# Substitutions in a nanobody designed against a Fructilactobacillus DNA packaging protein

The target was a DNA packaging protein from Fructilactobacillus: MLLLNTDEDLNSLKDTLRILTDEDDSILRNYLNTAEVSLQTAVGKDFNGFYSNDDVKTLYRTACYALAGTLYTYRVSVTDSAQYPVNSTYDSIVGALRGMYLQAESEAENG

The starting nanobody, numbered sequentially along its chain, was: QVQLQESGGGLVQAGGSLRLSCAASGRTSSINAVAWFRQTPGKEREFVAAIILSNDTALYADSVKGRLTISRGNAKNTVSLQMNVLKPDDTAVYYCAAIRLTSSYLTFYWGQGTQVTVSS

A model of the two together, with the target as the first chain:
């Protein structure tokens, strides 16, 4: 399930990017959706409210906004493929989320 | 290094259904997710749906939730998009994209697109 589909998330992304207009709202929504696909691919699907935990949710938002911002900044490609650099902060957040996810899976199996 | 081919587009009446297919070839083991995007003239590509290949998790844009279903196709290395209760607003070129994520890059491989036209 996509977790950042609210107007609040769109506005927070716009604030992060210092965007003051509504002209790019549909494009920004598109990149936020794409960022969530990438994040859940790297970490895992939601289960037992994993992404609703406050610490997890904060990291998830931060990573998704960062990736969506990268996609927005570099949004034009003229080739058969498009490649977007992923910064070390995003990678570190993904690593932290993966560790928390494995812990939560282990607790669910043993619980 | 990954090639994608879409099929299944066409002309359909409002309320009708279509099934799109995306066939992948080449180095498909490196692909983490497959997504569908759509594009109308003069606009950027819009996310529609994605499937995460490691666990078959499906993700949908709100505009299509409940009407579209993404799943693995019957043939090896295929992904299907079942589209029900189609509306004129669904008229677009539909692209499949293969998504590869590494620690350094997010990479998209795009297909050529298939036209879906929904008449009233």

All structures and substitution effects described here were inferred from computational predictions rather than measured.

## Round 1: I52N/Y105F

I52N/Y105F greatly underperformed the starting sequence in silico. Binder I52, in CDR2, had packed against target Q40 and T41, and binder Y105, in CDR3, against target Q83 and P85. The variant could not be placed reliably, so the costs of a polar side chain at 52 and a missing hydroxyl at 105 could not be separated.

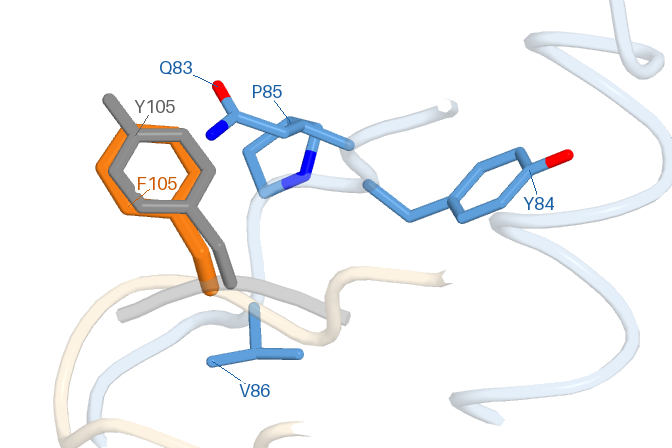
Y105F beside target Q83 and P85, with the old side chain in gray, the new one in orange and target residues in blue. Dashes in these pictures mark polar contacts in a single prediction; the text follows the consensus of the predictions, so the two can differ.

## Round 2: N32T/F108Q

With N32T/F108Q, predicted affinity decreased. Binder F108 had lain against target T34 and Y84 and formed a backbone hydrogen bond with A82, whereas glutamine only grazed T34. These losses probably outweighed the closer contact between binder T32, in CDR1, and target T41.

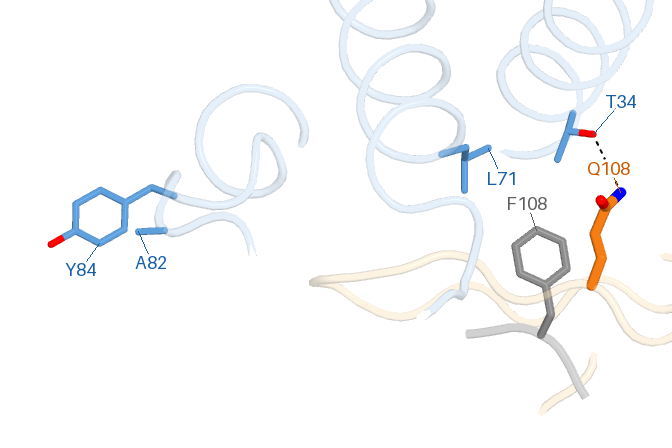
F108Q near target T34, A82 and Y84.

## Round 3: Y105Q/L106K

Y105Q/L106K sharply decreased predicted affinity. Binder L106 had contacted target L67 and paired its backbone with Y84. No dependable complex emerged, but placing a charge at this nonpolar site while removing the neighboring binder ring was a plausible cause.

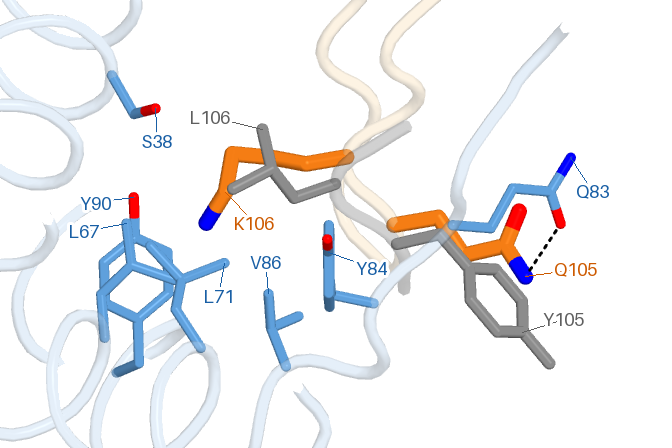
Y105Q/L106K with target L67, Q83 and Y84.

## Round 4: A58Y/Y105F

A58Y/Y105F left predicted affinity essentially unchanged, and the starting design remained the parent sequence. Binder residue 58 still only brushed target M1, and F105 preserved the packing with target Q83 and P85. The tyrosine hydroxyl thus appeared dispensable, making I52N the likelier liability in round 1.

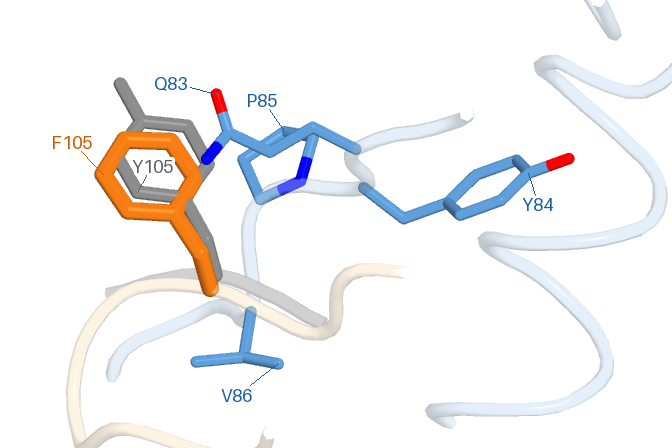
Y105F alongside target Q83 and P85.

## Round 5: N32D/T57S

N32D/T57S outperformed the parent sequence in silico and was carried forward. Binder D32 remained at the margin of target T41, and S57 rested against target K45 as threonine had. These unchanged contacts did not explain the gain.

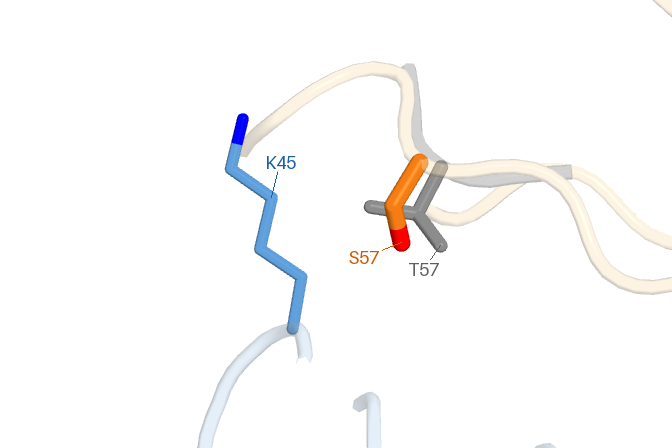
T57S next to target K45.

## Round 6: S57I/S103K

Predicted affinity decreased steeply with S57I/S103K. Binder I57 still met target K45, and K103, like the serine before it, scarcely reached target V86 and D91. Two small polar side chains had been enlarged, but the contacts revealed no cause for the decline.

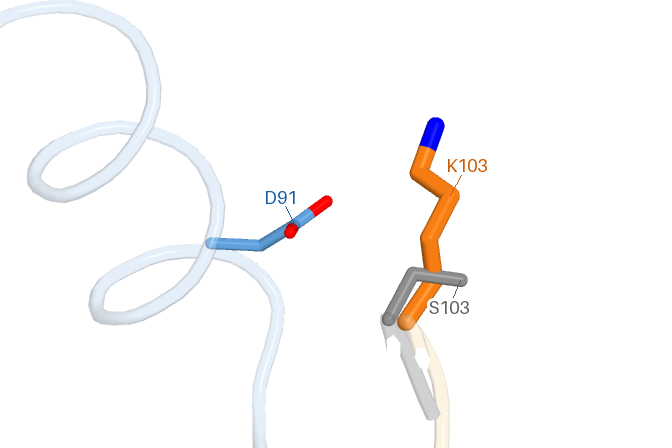
S103K near target D91.

## Round 7: S104R/L106I

S104R/L106I increased predicted affinity, and the variant became the parent sequence. Binder R104 kept the backbone hydrogen bond with target V86. I106 retained its contact with target L67 and its backbone bond with Y84, while trading packing against L71 for packing against Y84. Isoleucine may have fitted this nonpolar surface better, although neither substitution was tested alone.

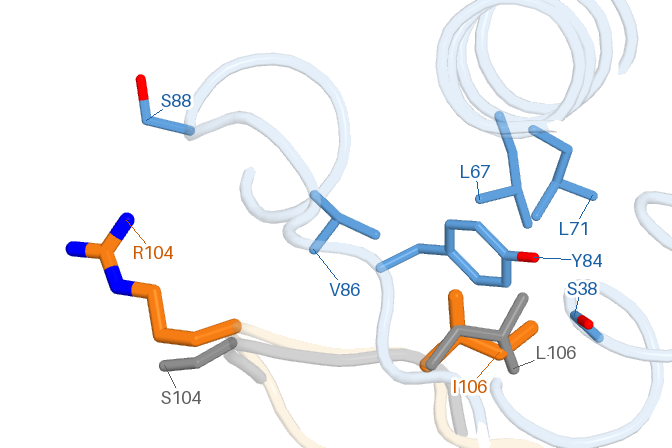
S104R/L106I among target L67, L71, Y84 and V86.

## Round 8: D32T/Y105K

D32T/Y105K underperformed by a wide margin in silico. Binder K105 gained a hydrogen bond to target Q83 but lost the contact with P85, and binder L59 lost its packing against target V37 and Q40. Aromatic rings stack well on proline, which suggested one cause, although D32T could have contributed despite its marginal contact with target T41.

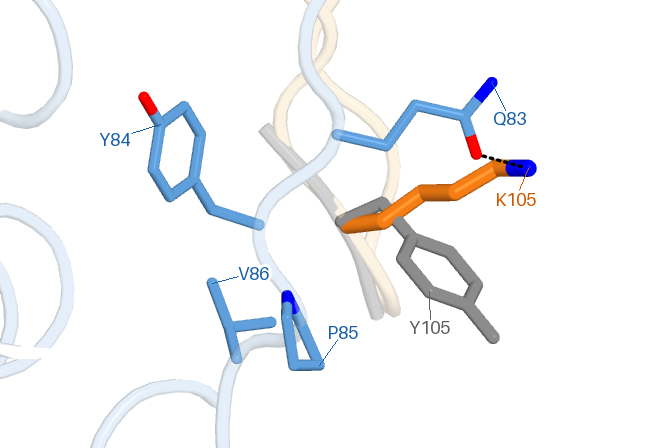
Y105K beside target Q83 and P85.

## Round 9: Y105I/F108L

Y105I/F108L decreased predicted affinity. Binder I105 no longer reached target P85, L108 lost target T34 and L71, and the hydrogen bond from binder T107 to target Q83 disappeared. Hydrophobicity alone seemed insufficient to replace the broad faces of the two rings.

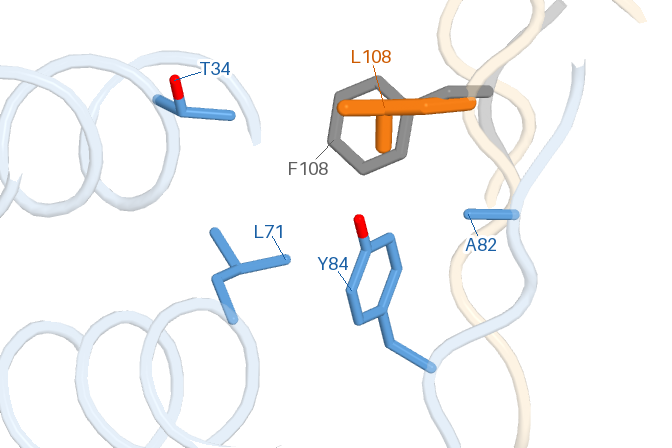
F108L with target T34, L71 and Y84.

## Round 10: R104G/I106V

R104G/I106V performed on a par with the parent sequence in silico and was not retained. The backbone hydrogen bonds to target V86 and Y84 persisted, and valine still reached target L67. Binder position 104 therefore appeared to act mainly through its backbone, while 106 tolerated a somewhat smaller aliphatic group.

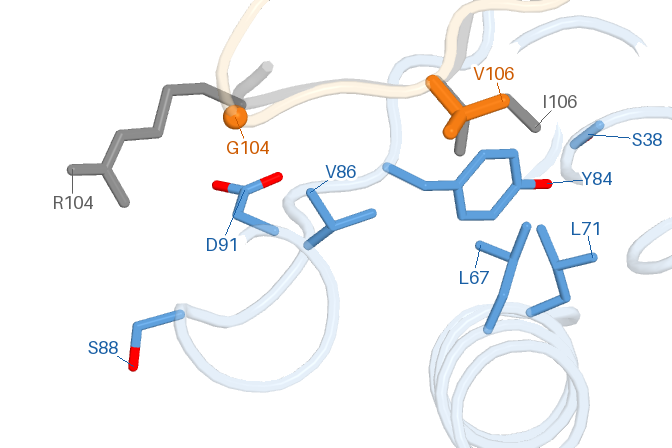
R104G/I106V near target L67, Y84 and V86.

## Round 11: S57Y/I106R

The S57Y/I106R variant underperformed in silico. Binder Y57 added a hydrogen bond to the backbone of target M1, and R106 added one to target S38 but lost the contact with L67. The new polar bonds apparently did not compensate for the lost aliphatic packing.

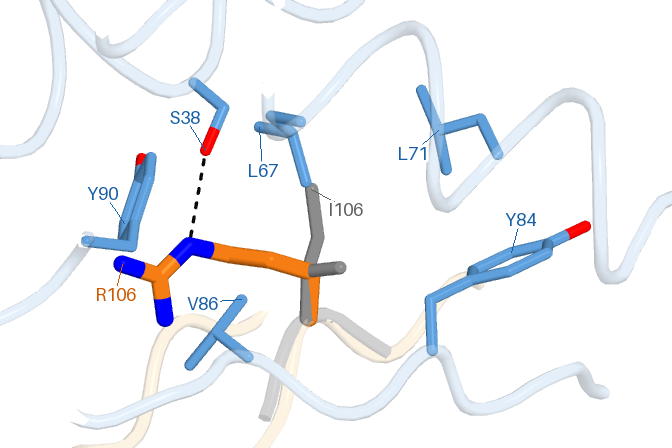
I106R among target S38, L67 and V86.

## Round 12: D32L/Y105T

A large decrease in predicted affinity followed D32L/Y105T. Binder L32 gained packing against target T41, but T105 gave up target Q83 and P85, and binder T107 lost its hydrogen bond to Q83. As in round 8, the ring at 105 and the aspartate at 32 were removed together, so either loss could have mattered.

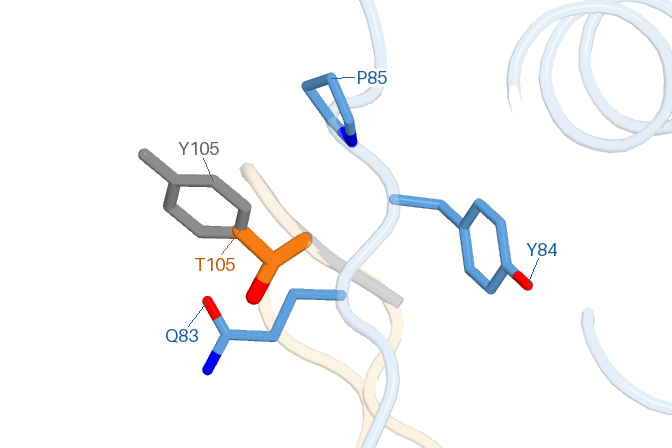
Y105T beside target Q83, Y84 and P85.

## Round 13: I106A/T107E

I106A/T107E markedly underperformed the parent sequence in silico. Binder A106 kept its backbone bond but no longer packed against target L67 or Y84, whereas E107 maintained the contacts with target Q83. Alanine was probably too short for the site, although the added charge at 107 could also have been costly.

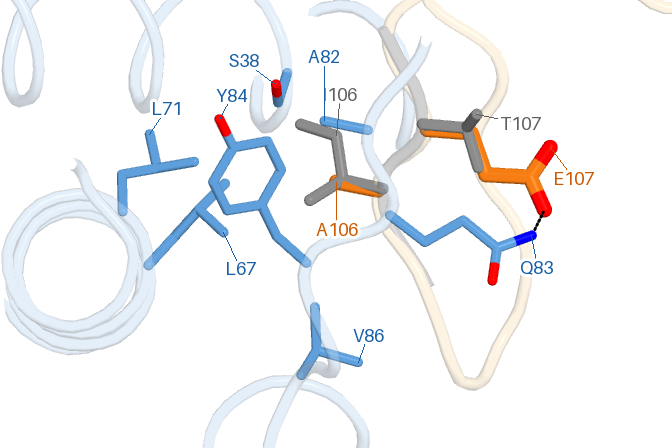
I106A/T107E with target L67, Q83 and Y84.

## Round 14: I52R/N55D

Predicted affinity increased with I52R/N55D, and both substitutions entered the parent sequence. Binder R52 kept the packing against target T41 and formed hydrogen bonds to the backbone of Q40 and T41, while binder A33 and L101 gained contacts with target T41 and A42, respectively. Arginine plausibly suited the carbonyls exposed near the end of this target helix. Binder D55 only skirted target K45, although their opposite charges may have helped.

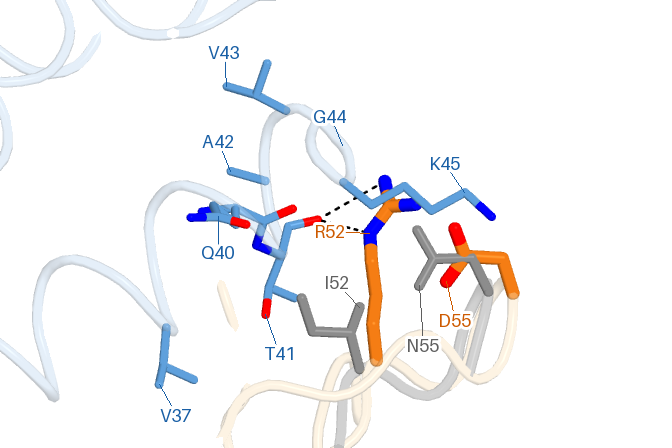
I52R/N55D near target Q40, T41 and K45.

## Round 15: S57I/I106L

S57I/I106L strongly decreased predicted affinity. Binder S57 had contacted target K45, and I106 target L67 and V86, but the variant's placement was too uncertain to interpret. Because earlier parent sequences had accommodated L106, and S57I had also featured in the decline of round 6, isoleucine at 57 was the stronger suspect.

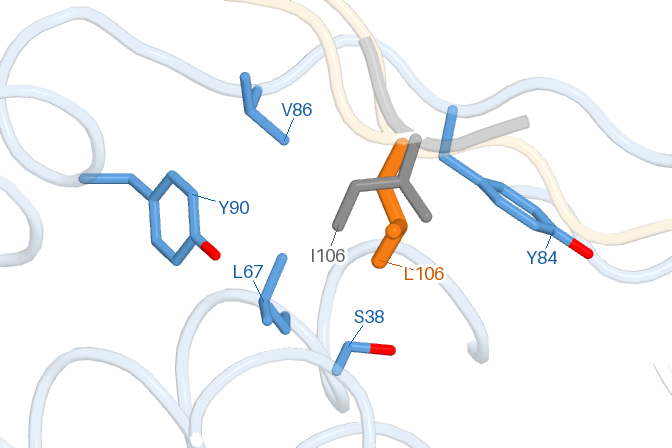
I106L with target L67, Y84 and V86.

## Round 16: L101P/Y105F

In silico, L101P/Y105F underperformed the parent sequence. Binder L101 had covered target S38, T41 and A42, whereas proline made no stable contact. F105 preserved the ring's packing, as in round 4, so the loss probably arose at 101, where proline could also have constrained the loop.

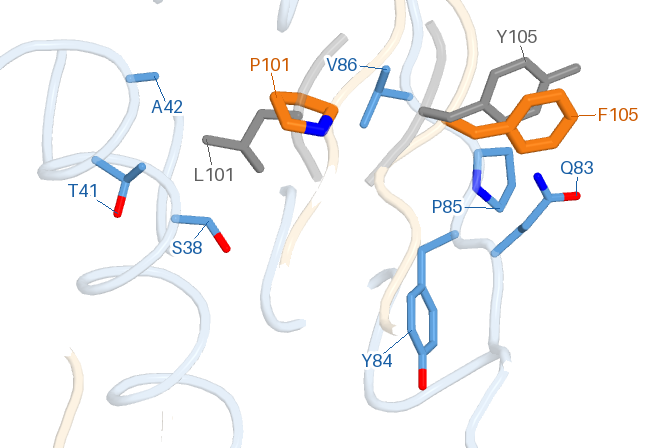
L101P/Y105F alongside target S38, T41, A42, Q83 and P85.

## Round 17: Y105K/F108I

Predicted affinity decreased with Y105K/F108I. Binder K105 again bonded to target Q83 while losing P85, I108 lost target T34, and binder T107 lost its hydrogen bond to Q83. The resemblance to round 9 supported a preference for aromatic side chains in this part of CDR3.

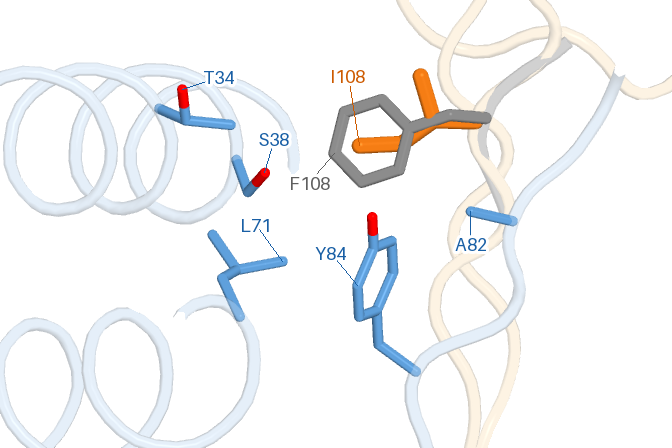
F108I near target T34, A82 and Y84.

## Round 18: L59D/R104S

L59D/R104S underperformed severely in silico. Binder D59 formed a hydrogen bond to the backbone of target M1 but lost V37 and Q40, and binder R52 lost its bond to the Q40 backbone. Since S104 kept its backbone pairing with target V86, and even glycine had been tolerated there, replacing leucine with a charged residue was the likelier cause.

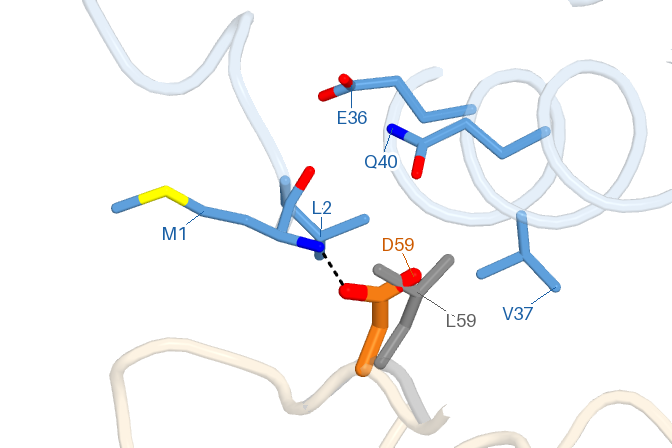
L59D among target M1, V37 and Q40.

## Round 19: D55E/F108S

D55E/F108S produced a large decrease in predicted affinity, and no reliable binding geometry was obtained. D55E conserved the charge at a peripheral binder position, whereas F108S removed the ring that had met target T34 and Y84 and was probably the more damaging substitution.

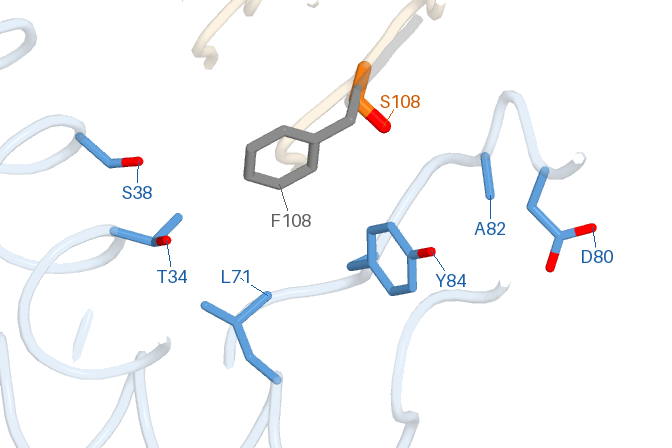
F108S beside target T34, A82 and Y84.

## The resulting design: N32D/I52R/N55D/T57S/S104R/L106I

The best design arose in round 14 and included the substitutions retained in rounds 5 and 7. It greatly outperformed the starting nanobody in silico, with a confidently predicted interface.

Its sequence was: QVQLQESGGGLVQAGGSLRLSCAASGRTSSIDAVAWFRQTPGKEREFVAAIRLSDDSALYADSVKGRLTISRGNAKNTVSLQMNVLKPDDTAVYYCAAIRLTSRYITFYWGQGTQVTVSS

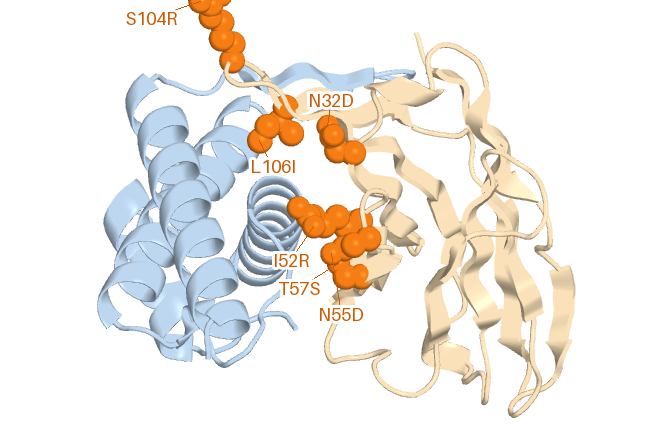
The final complex, with the target in pale blue, the binder in pale orange and side chains differing from the start as orange spheres.

The predictions favored a CDR3 running alongside the target strand at S81 to P85, with binder residues 104, 106, 108 and 110 forming backbone hydrogen bonds to target V86, Y84, A82 and D80, respectively. Because substitutions came in pairs, individual side-chain preferences remained inferences. Position 104 was permissive, while 105 favored tyrosine or phenylalanine against target Q83 and P85. Position 106 favored isoleucine or valine against target L67, with leucine also accommodated, and 108 favored phenylalanine against target T34 and Y84.

Along the target helix bearing V37 to A42, the predictions favored leucines at binder positions 59 and 101 for packing, and arginine at 52 for backbone hydrogen bonding. Binder D32, D55 and S57 accompanied gains at the periphery. Framework contacts, including F47 against target N33 and V37, were not tested by substitution.

The predictions disfavored designs that lost the ring at binder position 105 or 108, placed a positive charge or alanine at 106, or introduced asparagine at 52, isoleucine at 57, aspartate at 59 or proline at 101. At positions 59, 105 and 106, they favored keeping nonpolar packing over exchanging it for a new hydrogen bond.